# Reshaping a nanobody against a RelE/ParE family toxin

The surface this nanobody covers is a largely helical patch, where aromatic and aliphatic side chains lie alongside polar and acidic ones. It belongs to a type II toxin-antitoxin system RelE/ParE family toxin from Actinospica. All structures here are predicted, and every verdict on binding is computed from them rather than measured.

Target sequence: MPRHKDKETDEEQRRTYWIDWKPAAIDAATLLYREDKLGAQLVLTAVYELGDNPRPGNSANLGRGGLRRLLLGYYRVLYKVSEKNATVTVIMVAKAPHPQ

Starting nanobody: QVQLVESGGGLVQPGGRLRLSCAASGFTLFIYLRQWYRQSPGTERELVAAIRVFRGRTDYGDSVKGRFTISRDNAKTTVYLEMNSLKPEDTATYYCSARDPRGDYWGRGTQVTVSS

The two are predicted to dock like this:
């Protein structure tokens, strides 16, 4: 997987994370793009922002293993944070038919 | 799947200006990094400028800071390199590149020659 990293010392105390994608998540985002181009672009923007902040306020811890869910209106992003590898892995992208 | 086409190269006098364009086509949703590189005969390819697609953050090689600006077209997948105060040492083939989770993509390059 290609690596994406800001300059070595963007903020001396803040960590930068690589963004990896599970193949199923790539497929899901591709399908979303075909039906909802702006939504897919919003999701991609939010995913890459996780590289600078993997636990934003609109993300919930789902328990063990660093598993988290990002909530963006109707969109859901399931991802995992590995502190050992400094990596965010996107597992699933979905659009809920109804909020809540 | 992603194709990159550079344009805008040419011959200019020292102190001149030139604007390069790099048009991306194909499936570009996952592209997160766009870059310009250059290479002169007998030298290693060097990074000139980079822009992070989703954050807009830019980076520049030391030799071009303050003279070159990378930017992008919000409505299209085109990236630009605005080159000002050109010097003979800027003479090179300029390449654009793009990166997504599956790999890197490169254009064929465009020649910039700065000479009297």
């Amino acid at each position: 997987m290609p690596r994406h990293k800001d300059k070595e010392t963007d903020e001396e105390q803040r960590r930068t994370y690589w963004i990896d994608w599970k193949p199923a998540a790539i497929d899901a985002a591709t399908l979303l793009y075909r039906e909802d181009k702006l939504g897919a672009q919003l999701v991609l923007t939010a995913v890459y922002e996780l590289g600078d902040n993997p636990r934003p306020g609109n993300s919930a811890n789902l328990g063990r293993g660093g598993l988290r869910r990002l909530l963006l209106g109707y969109y859901r992003v399931l991802y995992k944070v590995s502190e050992k590898n400094a990596t965010v892995t996107v597992i699933m992208v979905a659009k809920a038919p109804h909020p809540q | 799947q992603v194709q990159l086409v550079e344009s805008g190269g040419g011959l200019v006098q020292p102190g001149g200006r030139l604007r390069l364009s790099c048009a991306a086509s194909g499936f570009t949703l996952f592209i997160y990094l766009r870059q310009w590189y250059r290479q002169s005969p007998g030298t290693e390819r060097e990074l000139v400028a980079a822009i992070r697609v989703f954050r807009g953050r830019t980076d520049y090689g030391d030799s071009v800071k303050g003279r070159f600006t990378i930017s992008r077209d919000n409505a299209k997948t085109t990236v630009y390199l605005e080159m000002n105060s050109l010097k003979p040492e800027d003479t090179a083939t300029y390449y654009c590149s793009a990166r997504d989770p599956r790999g890197d993509y490169w254009g064929r390059g465009t020649q910039v020659t700065v000479s009297s």

Residues are numbered sequentially along each chain, not by an antibody scheme. All three binding loops, or CDRs, reach the target. CDR1 contributes Phe27, Leu29, Phe30 and Tyr32, CDR2 brings Phe54, Arg55 and Arg57, and CDR3 adds Pro101 and Arg102. Each variant is built on and compared with the best design so far, called the reference, which is initially the starting nanobody.

## F27D+R102G

Is F27D+R102G a stronger or weaker binder than the reference? Far weaker, by prediction. In the reference, the binder's Phe27 rests against target Thr30 and Tyr33, while its Arg102 lies on target Ile26. The changes swap a ring for a short acid and remove a long side chain, and the variant has no reliable modelled pose. Lost packing is a plausible cause, though neither change can be blamed alone.

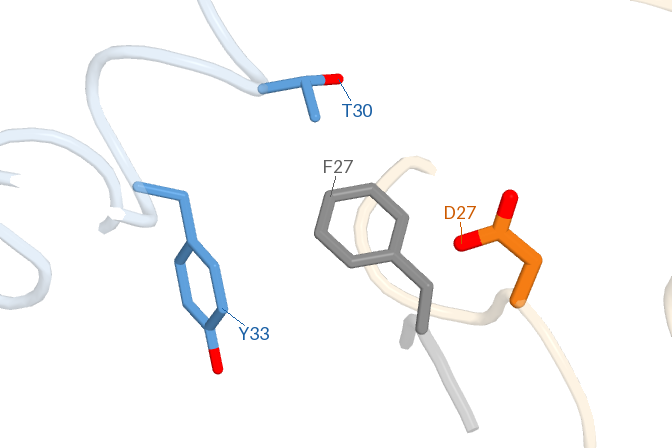
F27D beside target Thr30 and Tyr33, with the old side chain gray, the new one orange and target residues blue. Here and below, any dashes link polar atoms that lie close in one sampled model; the text counts only contacts that most of the models share.

## R57Q+P101W

How does R57Q+P101W change binding? It sharply erodes predicted binding. The binder's Arg57 starts in a salt bridge with target Asp6, and its Pro101 sits against target Trp21. Glutamine lacks the charge for that bridge, and tryptophan replaces a compact, rigid residue with a very bulky one. Either could matter, but the variant's placement is too uncertain to tell.

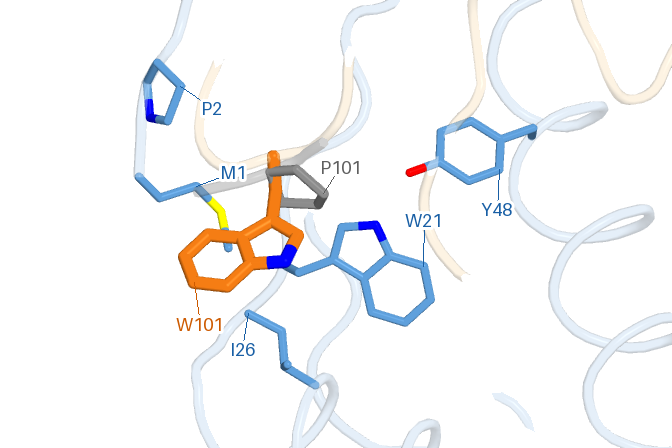
P101W with target Trp21, Ile26 and Tyr48.

## F27Y

Is F27Y predicted to improve on the reference? No, it is a large step backward. The new CDR1 tyrosine still touches target Thr30 and even hydrogen bonds to it, but it leaves target Tyr33. As the pose shifts, binder Leu29 loses target Ala40 and binder Arg55 meets target Glu49. The extra hydrogen bond seems poor compensation for disturbed hydrophobic packing.

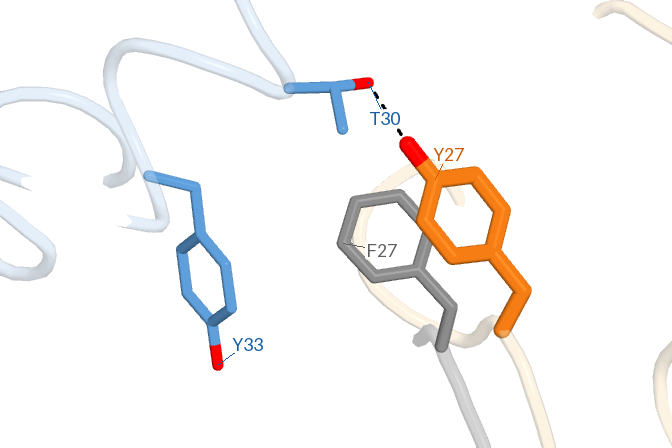
F27Y with target Thr30 and Tyr33.

## F27E+F54Y

Does F27E+F54Y hurt binding? Yes, predicted binding falls. Glutamate at binder position 27 finds no lasting partner where phenylalanine touched target Thr30 and Tyr33. In CDR2, Phe54 covered target Leu44, Thr45 and Tyr48, whereas tyrosine keeps only Tyr48 in an altered pose. Both loops lose packing, so either may contribute.

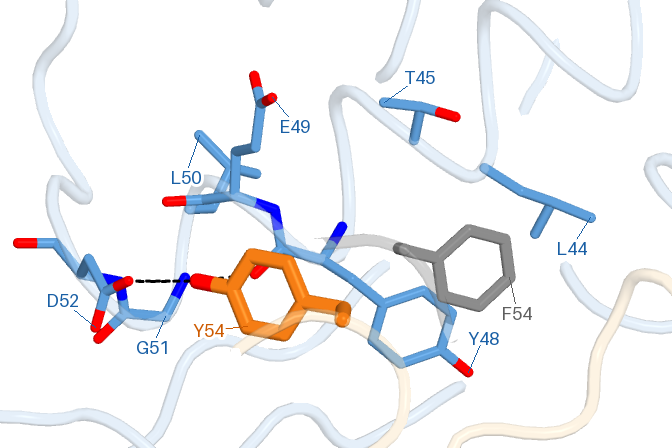
F54Y with target Leu44, Thr45, Tyr48 and nearby residues.

## R99Y

Is R99Y likely to hurt the interaction? Yes, it is expected to weaken it. Arg99 in CDR3 has no stable target contact, while tyrosine reaches target Pro2. The nanobody moves, so that its Phe30 backbone hydrogen bonds to target Tyr48, its Leu33 touches target His4 and its Arg52 pairs with target Asp52. These gains do not explain the decline.

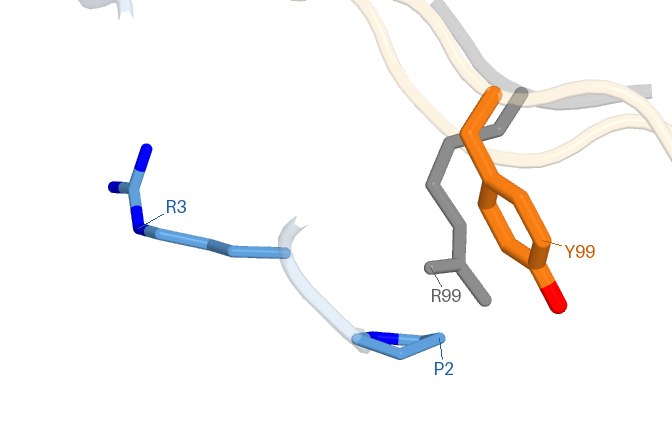
R99Y with target Pro2 and Arg3.

## F54R+D59E

True or false: F54R+D59E changes binding very little? False, predicted binding improves. In CDR2, Arg54 preserves phenylalanine's packing against target Leu44, Thr45 and Tyr48. It also hydrogen bonds to target Gln41, at both side chain and backbone, and to Thr45.

Arginine suits such a mixed surface because its hydrocarbon stem can lie on nonpolar groups while its tip donates hydrogen bonds. Binder position 59 makes no persistent contact before or after, which points toward Arg54, although the pair leaves the credit unresolved. Both changes enter the new reference.

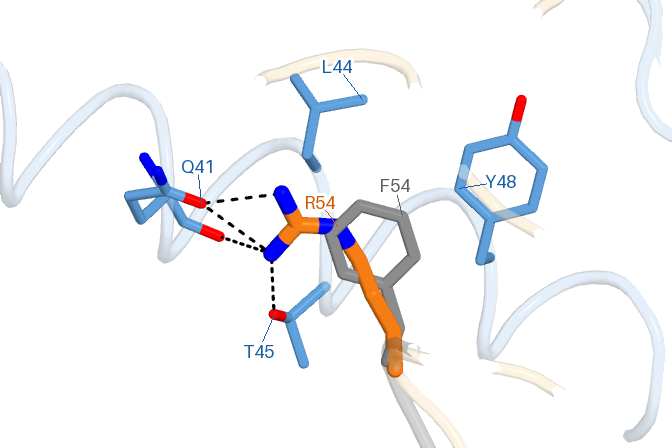
F54R with target Gln41, Leu44, Thr45 and Tyr48.

## P101N

Does P101N make a stronger or weaker binder? A much weaker one, according to the prediction. Pro101 in CDR3 lies against target Trp21, and with asparagine there the complex cannot be modelled confidently. Proline fits well on aromatic rings and restricts its own backbone, so a flexible, polar replacement may cost both the contact and the loop's shape.

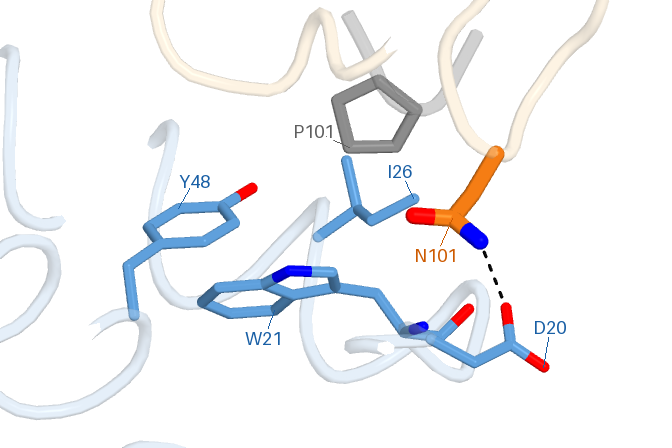
P101N with target Asp20, Trp21, Ile26 and Tyr48.

## F27W+Y32R

What does F27W+Y32R do to binding? It erodes computed binding severely. These CDR1 changes enlarge the ring facing target Thr30 and Tyr33 and put a positive charge where binder Tyr32 met target Tyr48. No trustworthy pose emerges. Tryptophan may be too large for its site, but its effect cannot be separated from arginine's.

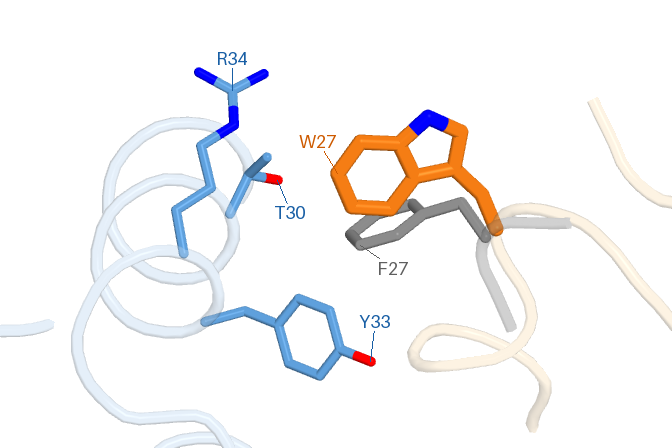
F27W laid onto the earlier design's pose, with target Thr30, Tyr33 and Arg34.

## R54F+R55G

Is R54F+R55G a predicted improvement? No, it is a major setback. Restoring phenylalanine at binder position 54 removes the hydrogen bonds to target Gln41 and Thr45, and the ring now touches only Thr45 and Tyr48. Next door, glycine gives up Arg55's packing and salt bridge with target Asp52, and may also loosen CDR2. How the damage divides between them is unknown.

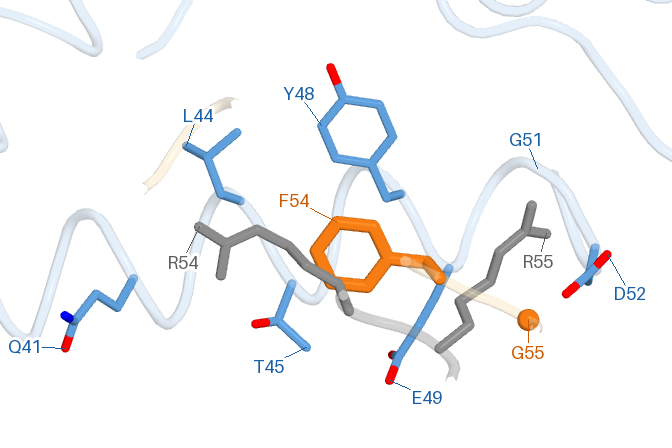
R54F+R55G with target Gln41, Leu44, Thr45, Tyr48 and Asp52.

## Y32G+R102H

Does Y32G+R102H hurt binding? Yes, the predicted loss is large. In the reference, binder Tyr32 meets target Tyr48, and binder Arg102 both touches target Ile26 and forms a salt bridge with target Asp27. Glycine has no side chain to offer, and histidine is shorter than arginine and mostly neutral. Without a dependable pose for the variant, these remain only possible causes.

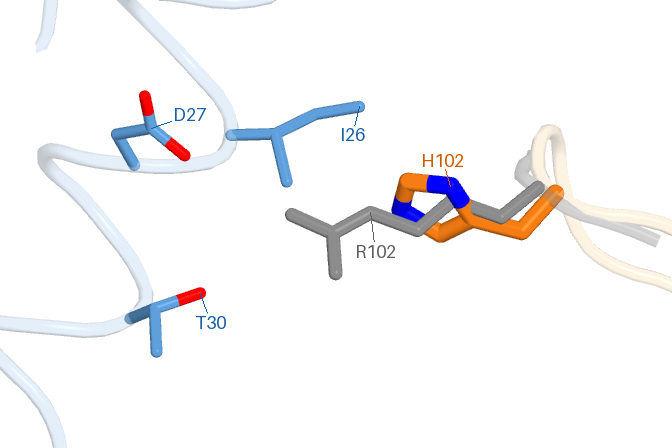
R102H laid onto the earlier design's pose, with target Ile26, Asp27 and Thr30.

## R102Y

Should we expect R102Y to hurt the interaction? Yes, modelled binding drops steeply. Tyrosine at this CDR3 position keeps the contact with target Ile26 but cannot make the salt bridge to target Asp27. That suggests arginine's charge or flexibility is useful in this pose, and that packing alone does not replace it.

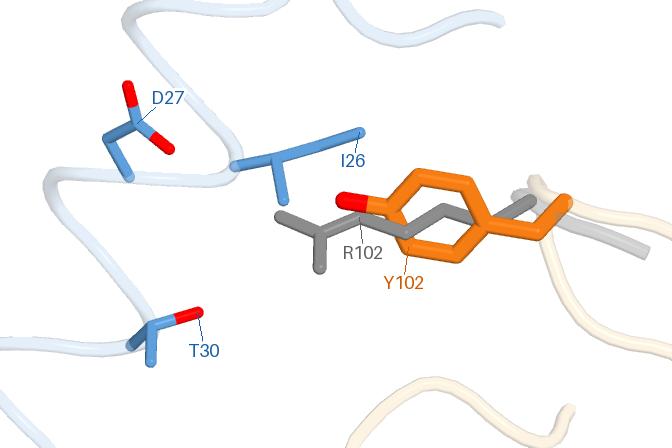
R102Y with target Ile26, Asp27 and Thr30.

## Y32N

True or false: Y32N leaves binding about where it was? False, computed binding improves. The smaller asparagine still touches target Tyr48, and the nanobody resettles. Its Phe30 backbone gains a hydrogen bond to Tyr48 and its Arg99 reaches target Trp18, while its Leu29 and Arg55 stop packing against target Gln41 and Asp52, respectively.

Less bulk may let CDR1 fit better around target Tyr48. The backbone bond is probably not the whole story, since it also appears with R99Y. This variant becomes the reference.

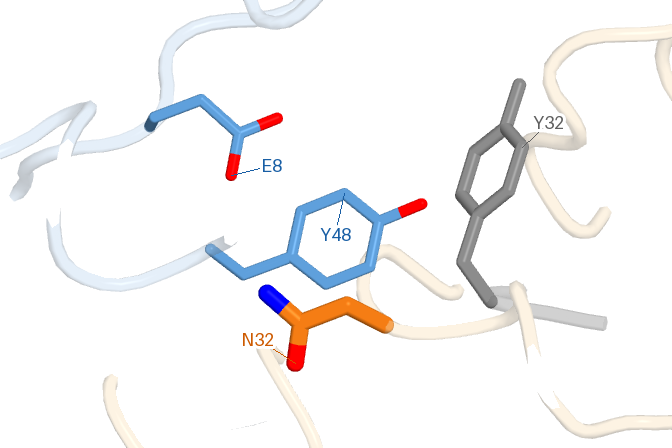
Y32N with target Glu8 and Tyr48.

## F27L+R55K

Is F27L+R55K stronger or weaker than the reference? It is predicted to be far weaker. Binder Leu27 retains target Tyr33 but misses Thr30. Binder Arg55, which now pairs with target Glu49, gives way to a lysine that pairs with target Asp52.

In the shifted pose, binder Leu29 and Arg54 gain packing on target Gln41 and Tyr48, respectively. However, Arg54 loses its hydrogen bonds to Gln41, and binder Arg99 leaves target Trp18. Thinner packing at position 27 and the broken bonds could both contribute.

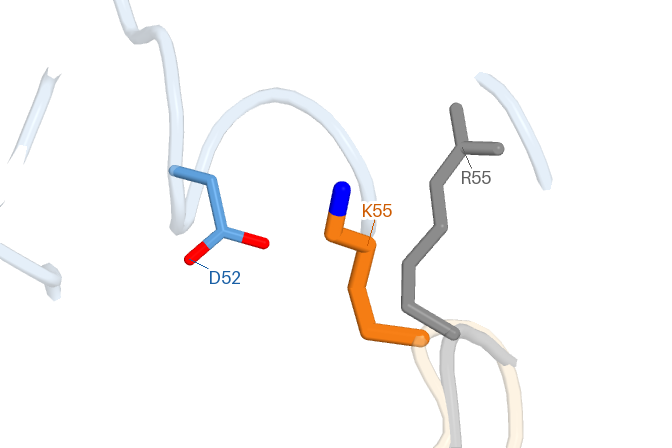
R55K with target Asp52, the old binder laid onto the new pose.

## R55T

How does R55T change binding? It boosts predicted binding. Threonine in CDR2 stays against target Glu49 without arginine's salt bridge. The pose adjusts, bringing binder Arg54 onto target Tyr48, while CDR3's Arg99 and Arg102 leave target Trp18 and Ile26.

Exposed salt bridges often contribute little because water competes for both charges. A compact neighbor that lets Arg54 settle on the helix may be worth more here. Thr55 is carried into the new reference.

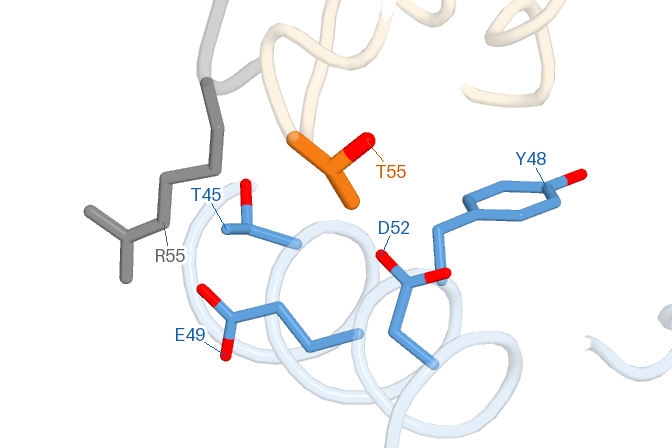
R55T with target Thr45, Tyr48, Glu49 and Asp52.

## F30Y

Is F30Y predicted to be an improvement? No, it falls far behind. This CDR1 ring keeps its contacts with target Trp21, Ile26, Ala29 and Leu44, and its backbone still bonds to target Tyr48. Tyrosine adds hydrogen bonds to target Thr30 and to the backbone of Ile26 and Thr30. Yet the pose moves, and binder Phe27 loses target Thr30. Fitting a hydroxyl into this greasy site apparently costs more than the new bonds return.

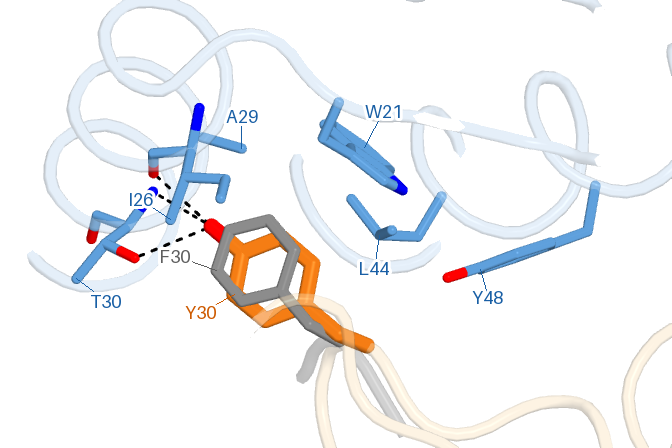
F30Y with target Trp21, Ile26, Ala29, Thr30, Leu44 and Tyr48.

## F27I

Does F27I hurt binding? Yes, it lowers predicted binding. Isoleucine is hydrophobic, but it holds neither target Thr30 nor Tyr33, probably because its short, branched shape lacks the ring's reach. Binder Arg102 regains target Ile26 and the salt bridge to target Asp27, evidently without making up the loss.

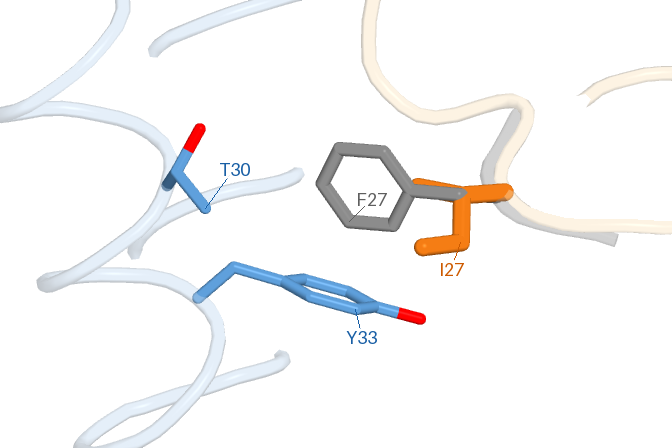
F27I with target Thr30 and Tyr33.

## Y32N+F54R+R55T+D59E

The best design overall carries these four changes. It has a confidently modelled interface and is predicted to bind far better than the starting nanobody.

Final sequence: QVQLVESGGGLVQPGGRLRLSCAASGFTLFINLRQWYRQSPGTERELVAAIRVRTGRTEYGDSVKGRFTISRDNAKTTVYLEMNSLKPEDTATYYCSARDPRGDYWGRGTQVTVSS

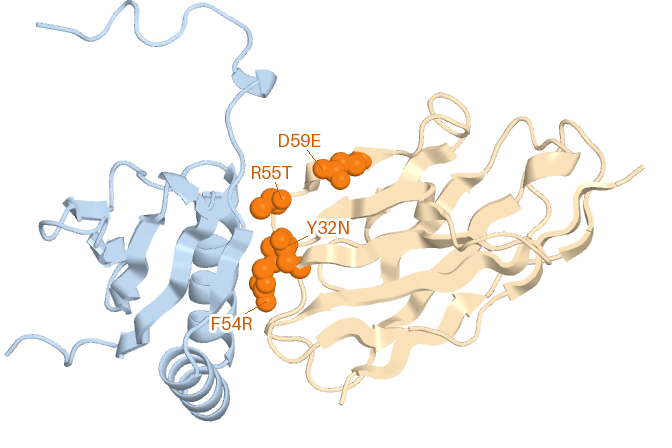
The whole final complex, with the target pale blue, the binder pale orange and the side chains that differ from the start as orange spheres.

## What this target wants from a binder

The predictions favor a hydrophobic core built from CDR1 and CDR3. Binder Phe27 covers target Thr30 and Tyr33, binder Leu29 meets target Tyr33, Ala40 and Leu44, and binder Phe30 sits among target Trp21, Ile26, Ala29 and Leu44. The binder's compact Pro101 completes the patch against target Trp21 and Ile26.

Around that core, they favor polar binder residues that also pack: a small Asn32 at target Tyr48, a long Arg54 that lies along the helix and bonds to target Gln41 and Thr45, and a short Thr55 at target Glu49. Binder Arg57 ends up paired with target Asp52, while binder Glu59 has no demonstrated role of its own.

The predictions argue against replacing the binder's Phe27 or Pro101, adding a hydroxyl to either CDR1 phenylalanine, or putting tyrosine in place of Arg99 or Arg102, even though neither arginine holds a steady contact in the final model. Extra hydrogen bonds appear worthwhile only when the hydrophobic core keeps its fit.